Fitting a nanobody to a bacterial ferredoxin domain

The surface covered in this design was a patch of short helices and cysteine-rich loops on a bacterial 4Fe-4S ferredoxin-type domain-containing protein. The helices offered mostly hydrophobic side chains, while the loops added a proline and some positive charge. The binder was a 123-residue nanobody, numbered here sequentially along its chain and not by an antibody scheme.

The target sequence: MKNKTAKPKIDIERCKGCLLCVSVCPGKALALSGELNERGLRYVILKDTDKCTGCGMCALVCPDCAIEIKS

The starting nanobody: QVQLVESGGGLVQAGGSLRLSCAASGSISIIALMGWYRQAPGKERELVAAINSRGKTKYADSVKGRFTISRDNAKNTVYLQMNSLKPEDTAVYYCNFWDLYADGGEYRFDIYWGKGTPVTVSS

Predicted complex (target, then binder):
């Protein structure tokens, strides 16, 4: 299921925590972390790799270009 | 407050073309993503195409090479050009806008959906 699917890699310093990617994710694989980055902003993490389908919608919607899909 | 108005659906013969339009009215800030989804009877709604504010696109594999999404930011309008239509493309097509805005120092977003426009492709 998961080991051949491309997964989001989040640049936590670019992320501003707008949650668009969390909302658009069909598998609900992303979540807001409990942490702040070095700029003092909330950021998103891949919380559950098994739920990610590799669809790339999170990267597409991100206004900060913080998400890259990597295999 | 924001309303999405779809147009361009209808009945068309296989191999034909249709162009869908969806325009937003009302107050809108930054539309991070515009998209088209479709739902055939008895099936789940599926992504057809999406385009972000920088013009990057994503298409369902079943429509690549036949469908083209574009947007006109000045008119808050998204288009779907559907060529080489097949009976399998028969569905209700919904436009979808993801509006990003700031509220009280935090980013917020709203999701808007159109009411749907039926497309029927006869063989």
């Amino acid at each position: 299921m998961k080991n051949k699917t491309a997964k989001p890699k989040i640049d936590i310093e670019r992320c501003k925590g707008c949650l668009l990617c969390v909302s658009v994710c069909p598998g609900k694989a992303l979540a807001l972390s409990g942490e702040l980055n070095e700029r003092g902003l909330r950021y998103v993490i891949l919380k559950d790799t098994d739920k990610c389908t590799g669809c790339g919608m999170c990267a597409l919607v991100c206004p900060d270009c913080a998400i890259e899909i990597k295999s | 407050q924001v309303q999405l108005v779809e147009s361009g659906g209808g009945l068309v013969q296989a191999g034909g073309s249709l162009r869908l339009s969806c325009a937003a009215s009302g107050s809108i800030s930054i539309i991070a993503l515009m998209g088209w989804y479709r739902q055939a009877p008895g099936k789940e709604r599926e992504l057809v195409a999406a385009i972000n504010s920088r013009g990057k696109t994503k298409y369902a594999d079943s429509v690549k090479g036949r469908f083209t999404i574009s947007r006109d930011n000045a008119k808050n309008t998204v288009y779907l050009q559907m060529n080489s239509l097949k009976p399998e493309d028969t569905a209700v097509y919904y436009c979808n806008f993801w509006d990003l805005y700031a509220d009280g120092g935090e980013y917020r977003f709203d999701i808007y959906w159109g009411k749907g426009t039926p497309v029927t492709v006869s063989s």

All structures and changes in binding came from computer predictions, with nothing measured at the bench. Each variant was built on the current lead, the best design up to that point, and compared with it. The starting nanobody had no reliable placement on the target, so its residues had no known contacts.

The first variant made two replacements in the binder's CDR3 loop, L100M and Y107L, exchanging a leucine for a more flexible chain and an aromatic ring for an aliphatic one. Predicted binding was reduced. The nanobody's position remained uncertain, leaving no contacts to explain why.

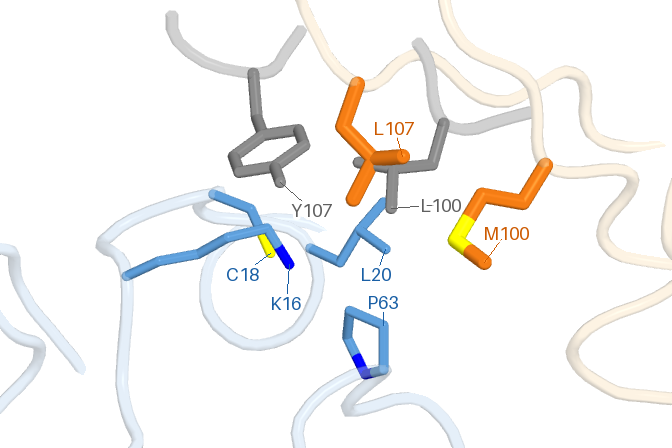
L100M and Y107L near the target's K16, C18, L20 and P63, with old side chains in gray, new ones in orange and target residues in blue. The close-ups each come from a single predicted structure, whose polar contacts are dashed; the description keeps to bonds found in a majority of the models.

R54L, in CDR2, traded a long, positively charged side chain for a hydrophobic one. It was predicted to be deleterious, and the complex was still too uncertain to interpret.

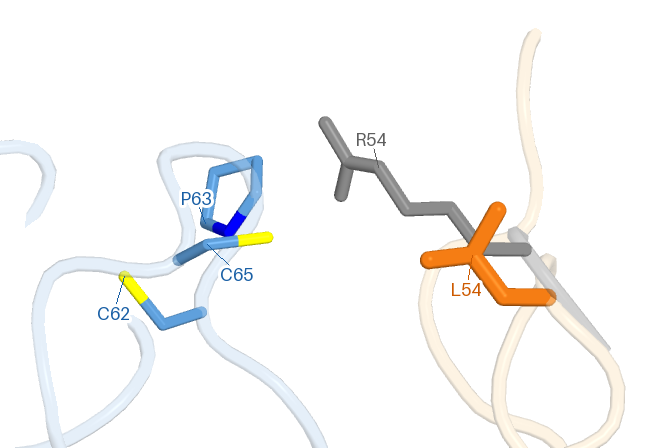
R54L with the target's C62, P63 and C65.

Next, A50D put an acid in CDR2 while Y107N put a small amide in CDR3. The pair reduced predicted binding, again without a dependable binding mode.

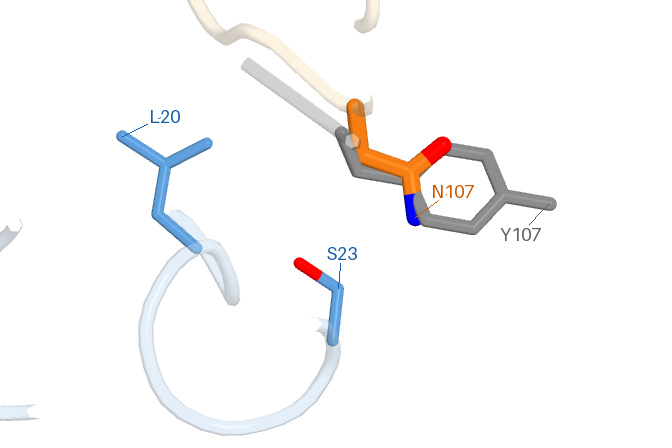
Y107N near the target's L20 and S23, with the old binder superimposed on the new pose.

A50M tried a larger hydrophobic residue at the same CDR2 position, alongside F109L, which removed a ring from CDR3. Predicted binding fell, and neither new side chain could be placed against the target with confidence.

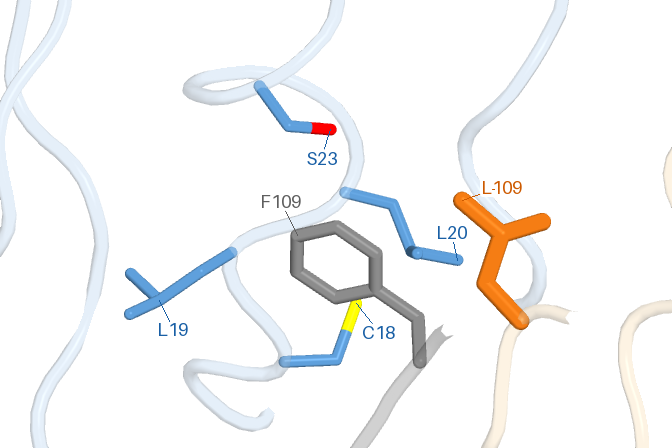
F109L with the target's C18, L19, L20 and S23.

N52W and R54M together made CDR2 greasier. This combination was predicted to be deleterious, with the docking still unresolved.

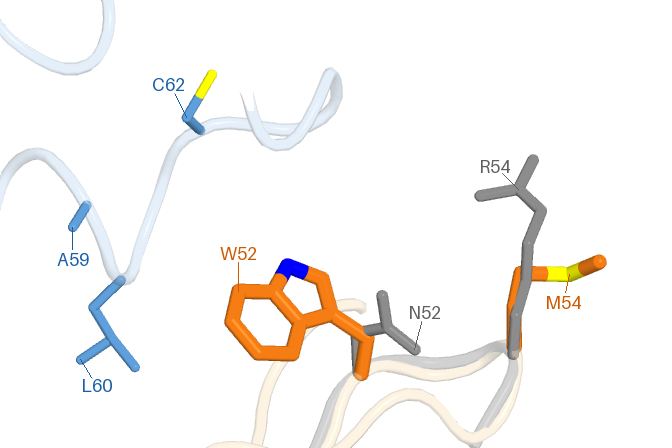
N52W and R54M near the target's A59, L60 and C62, with the old binder superimposed on the new pose.

N52Y and Y107S added a tyrosine to CDR2 and took one from CDR3. Predicted binding was reduced and no trustworthy interface emerged, so the starting sequence remained the current lead.

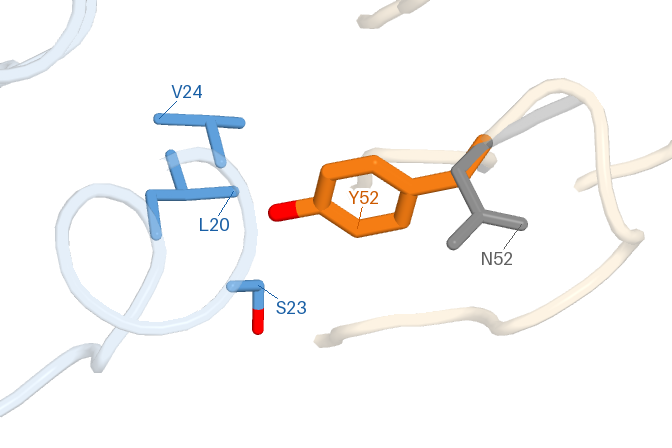
N52Y near the target's L20, S23 and V24, with the old binder superimposed on the new pose.

W98Y replaced a CDR3 tryptophan with a smaller, hydroxyl-bearing aromatic. Predicted binding improved, and the nanobody now took up a defined position, with Y98 resting against the target's helical L20 and V24. A tyrosine ring may have fitted this hydrophobic spot better than the bulkier indole. The replacement was carried forward.

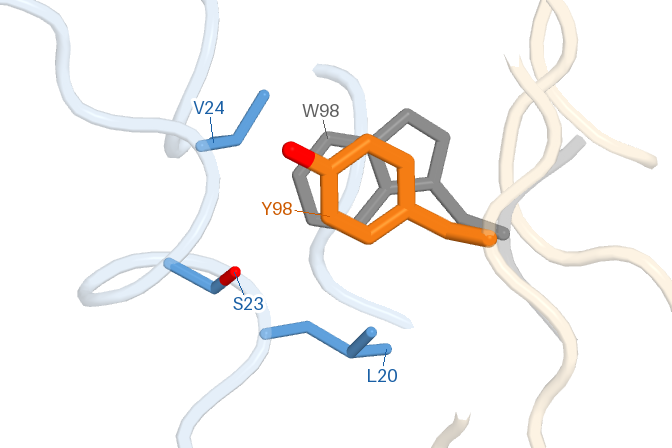
W98Y with the target's L20, S23 and V24.

The next variant combined K56D in CDR2 with L100H in CDR3. The binder's K56 had only grazed the target's L60, while its L100 lay against the target's L20 and P63. Together the replacements were predicted to be beneficial, and both were kept. D56 and H100 touched the same partners as before, and the binder's R54 gained contact with the target's C65. The charge reversal might have suited a target with nearby basic residues, but neither replacement could be credited alone.

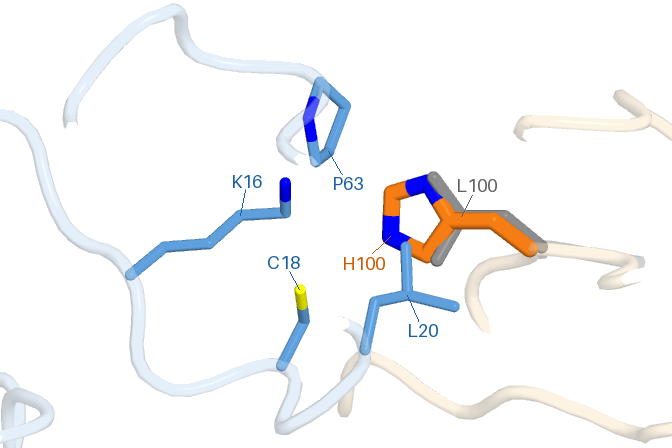
L100H with the target's K16, C18, L20 and P63.

Y98Q exchanged the binder's tyrosine, which in the current lead covered the target's L20, S23 and V24, for a polar amide. Predicted binding was sharply reduced, and the defined binding mode disappeared. Glutamine probably lacked the broad, flat face needed on that helix, although the earlier tryptophan suggested that not just any ring would do.

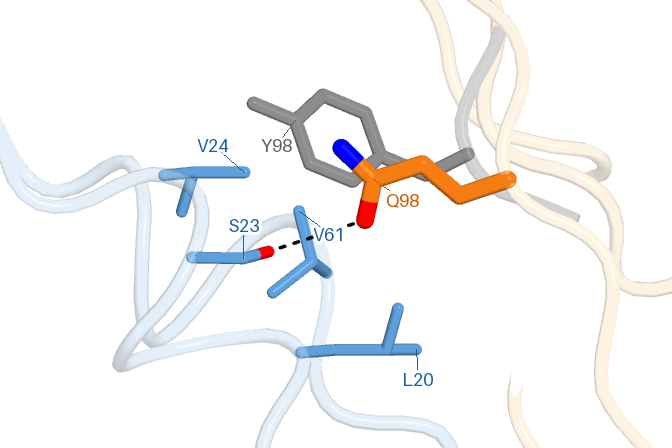
Y98Q with the target's L20, S23, V24 and V61.

A32E in CDR1 was then paired with the reversion H100L. The binder's A32 had brushed the target's L20 and V61, and its H100 had contacted the target's L20 and P63. The pair was predicted to be deleterious. E32 reached the target's L20, V61 and P63, and L100 kept the histidine's partners, but the binder's Y98 lost touch with the target's S23. Slight displacement of that tyrosine was one possible cause, though it could not be traced to either replacement.

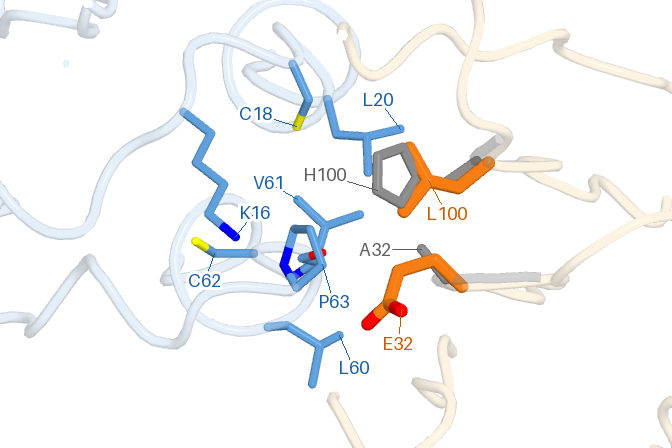
H100L and A32E with target residues including L20, V61 and P63.

Another variant joined A32E to K58R in CDR2. Unlike the lightly engaged alanine, the binder's K58 hydrogen-bonded to the backbone of the target's C55 and lay along C55 and M57. Predicted binding was essentially unchanged, and the current lead stayed. E32 met the target's L20 and P63, while R58 preserved the hydrogen bond and the M57 contact. Arginine, another long, positive donor, apparently could do much of lysine's job.

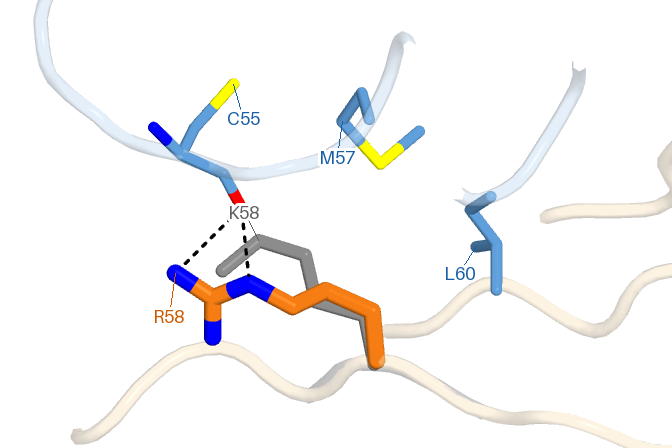
K58R with the target's C55, M57 and L60.

Y98F and F109H altered neighboring parts of the CDR3 interface. The binder's Y98 sat on the target's L20, S23 and V24, and its F109 on the target's L19, L20 and S23. Predicted binding dropped steeply, and the nanobody could no longer be placed reliably. Losing the tyrosine hydroxyl may have mattered, but no hydrogen bond had been identified for it, and the histidine could also have been responsible.

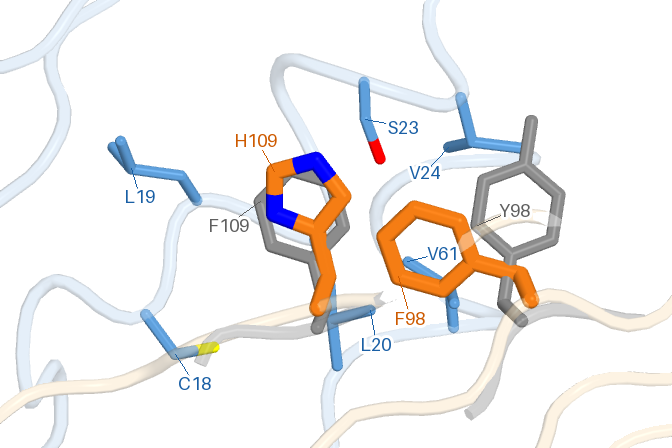
Y98F and F109H near the target's L19, L20, S23 and V24, with the variant superimposed on the earlier design's pose.

F109H was next combined with H100L, replacing the binder's phenylalanine on the target's L19, L20 and S23 and its histidine on the target's L20 and P63. This time predicted binding improved, and both replacements entered the current lead. H109 retained the phenylalanine's packing and added hydrogen bonds to the target's S23 and the backbone of C18. L100 extended its reach to the target's K16 and C18. A ring with polar nitrogens plausibly suited this junction of helix and loop, though the gain belonged to the pair. The result also pointed toward Y98F as the likelier problem in the previous variant.

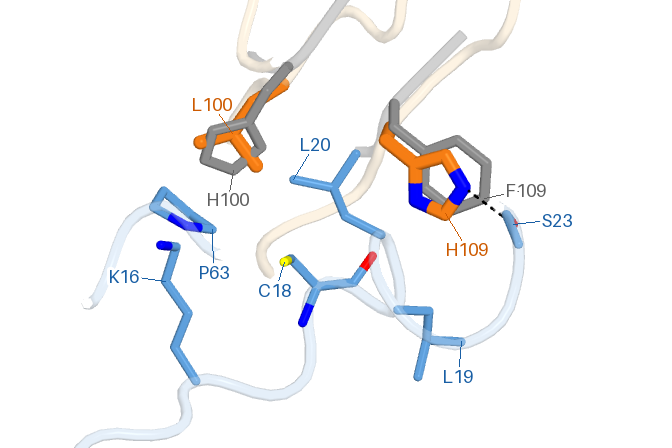
F109H and H100L with the target's K16, C18, L19, L20, S23 and P63.

K58Y and L100D came next. The binder's lysine had bonded to the target's C55 backbone and contacted M57, while its leucine covered the target's K16, C18, L20 and P63. The combination was predicted to be strongly deleterious. D100 formed a salt bridge with the target's K16 and stayed on L20 and P63, but lost C18. Y58 kept only the target's M57, and the binder's Y107 gained the target's L41. The salt bridge probably could not make up for a lost backbone bond, a charge placed against hydrophobic residues, or both.

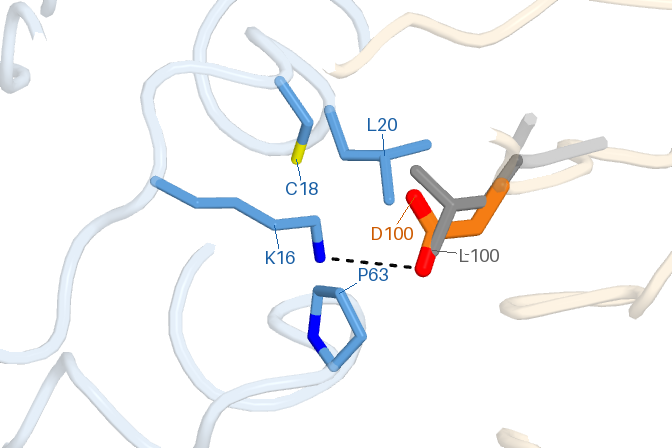
L100D with the target's K16, C18, L20 and P63.

D103Y changed a CDR3 aspartate that had no consistent contact with the target. It was predicted to be neutral and was not kept. The tyrosine found no steady partner either, which likely explained the indifference.

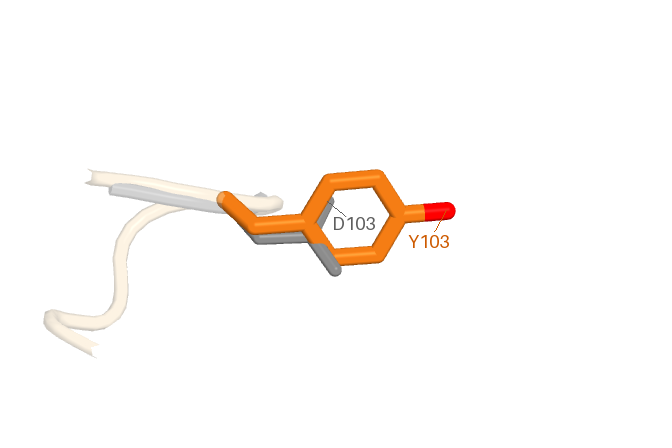
D103Y, with no target residue close enough to be drawn.

A32E then returned with A102Y in CDR3. The binder's A32 now rested on the target's L20, whereas its A102 had no stable contact. Predicted binding was improved, and both were kept. E32 touched the target's L20 and P63, the binder's L100 gave up L20, and Y102 remained without a steady partner. The contacts did not clearly explain the gain. Since A32E had appeared in deleterious and neutral pairs too, its effect may have depended on its surroundings.

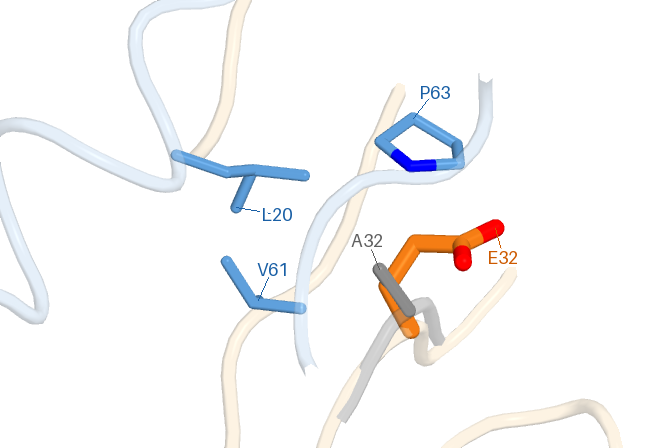
A32E with the target's L20, V61 and P63.

That variant was the best overall, carrying A32E, K56D, W98Y, A102Y and F109H. Its predicted binding was greatly improved over the start, and its interface was modelled with confidence.

The final nanobody: QVQLVESGGGLVQAGGSLRLSCAASGSISIIELMGWYRQAPGKERELVAAINSRGDTKYADSVKGRFTISRDNAKNTVYLQMNSLKPEDTAVYYCNFYDLYYDGGEYRHDIYWGKGTPVTVSS

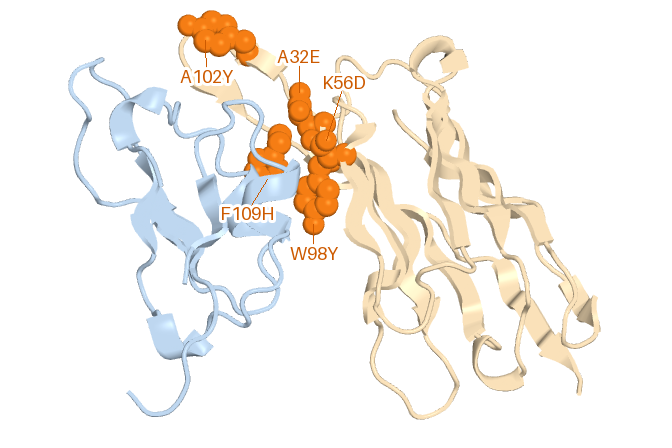
The final complex, with the target in pale blue, the binder in pale orange and side chains that differ from the start as orange spheres.

For this target, the predictions favored a binder with tyrosine at 98, covering the target's L20, S23 and V24. Beside it, they favored histidine at 109, able both to pack and to hydrogen-bond, together with leucine at 100 against the target's C18 and P63. Binder position 58 seemed to want a long, basic donor for the target's C55 backbone.

Around these, the binder's N52 and R54 bonded to the backbone of the target's L60 and C62, respectively. Hydrophobic L33 covered the target's L60 and V61, and framework L47 met its M57. The binder's E32 lay on the target's L20 and P63, its Y107 on the target's K16 and C18, and its E106 formed a salt bridge with the target's R42.

The predictions argued against glutamine, tryptophan and probably phenylalanine at binder position 98, and against combining tyrosine at 58 with aspartate at 100. Overall, they favored close hydrophobic packing on the helices, with well-placed hydrogen bonds to the target's exposed backbone.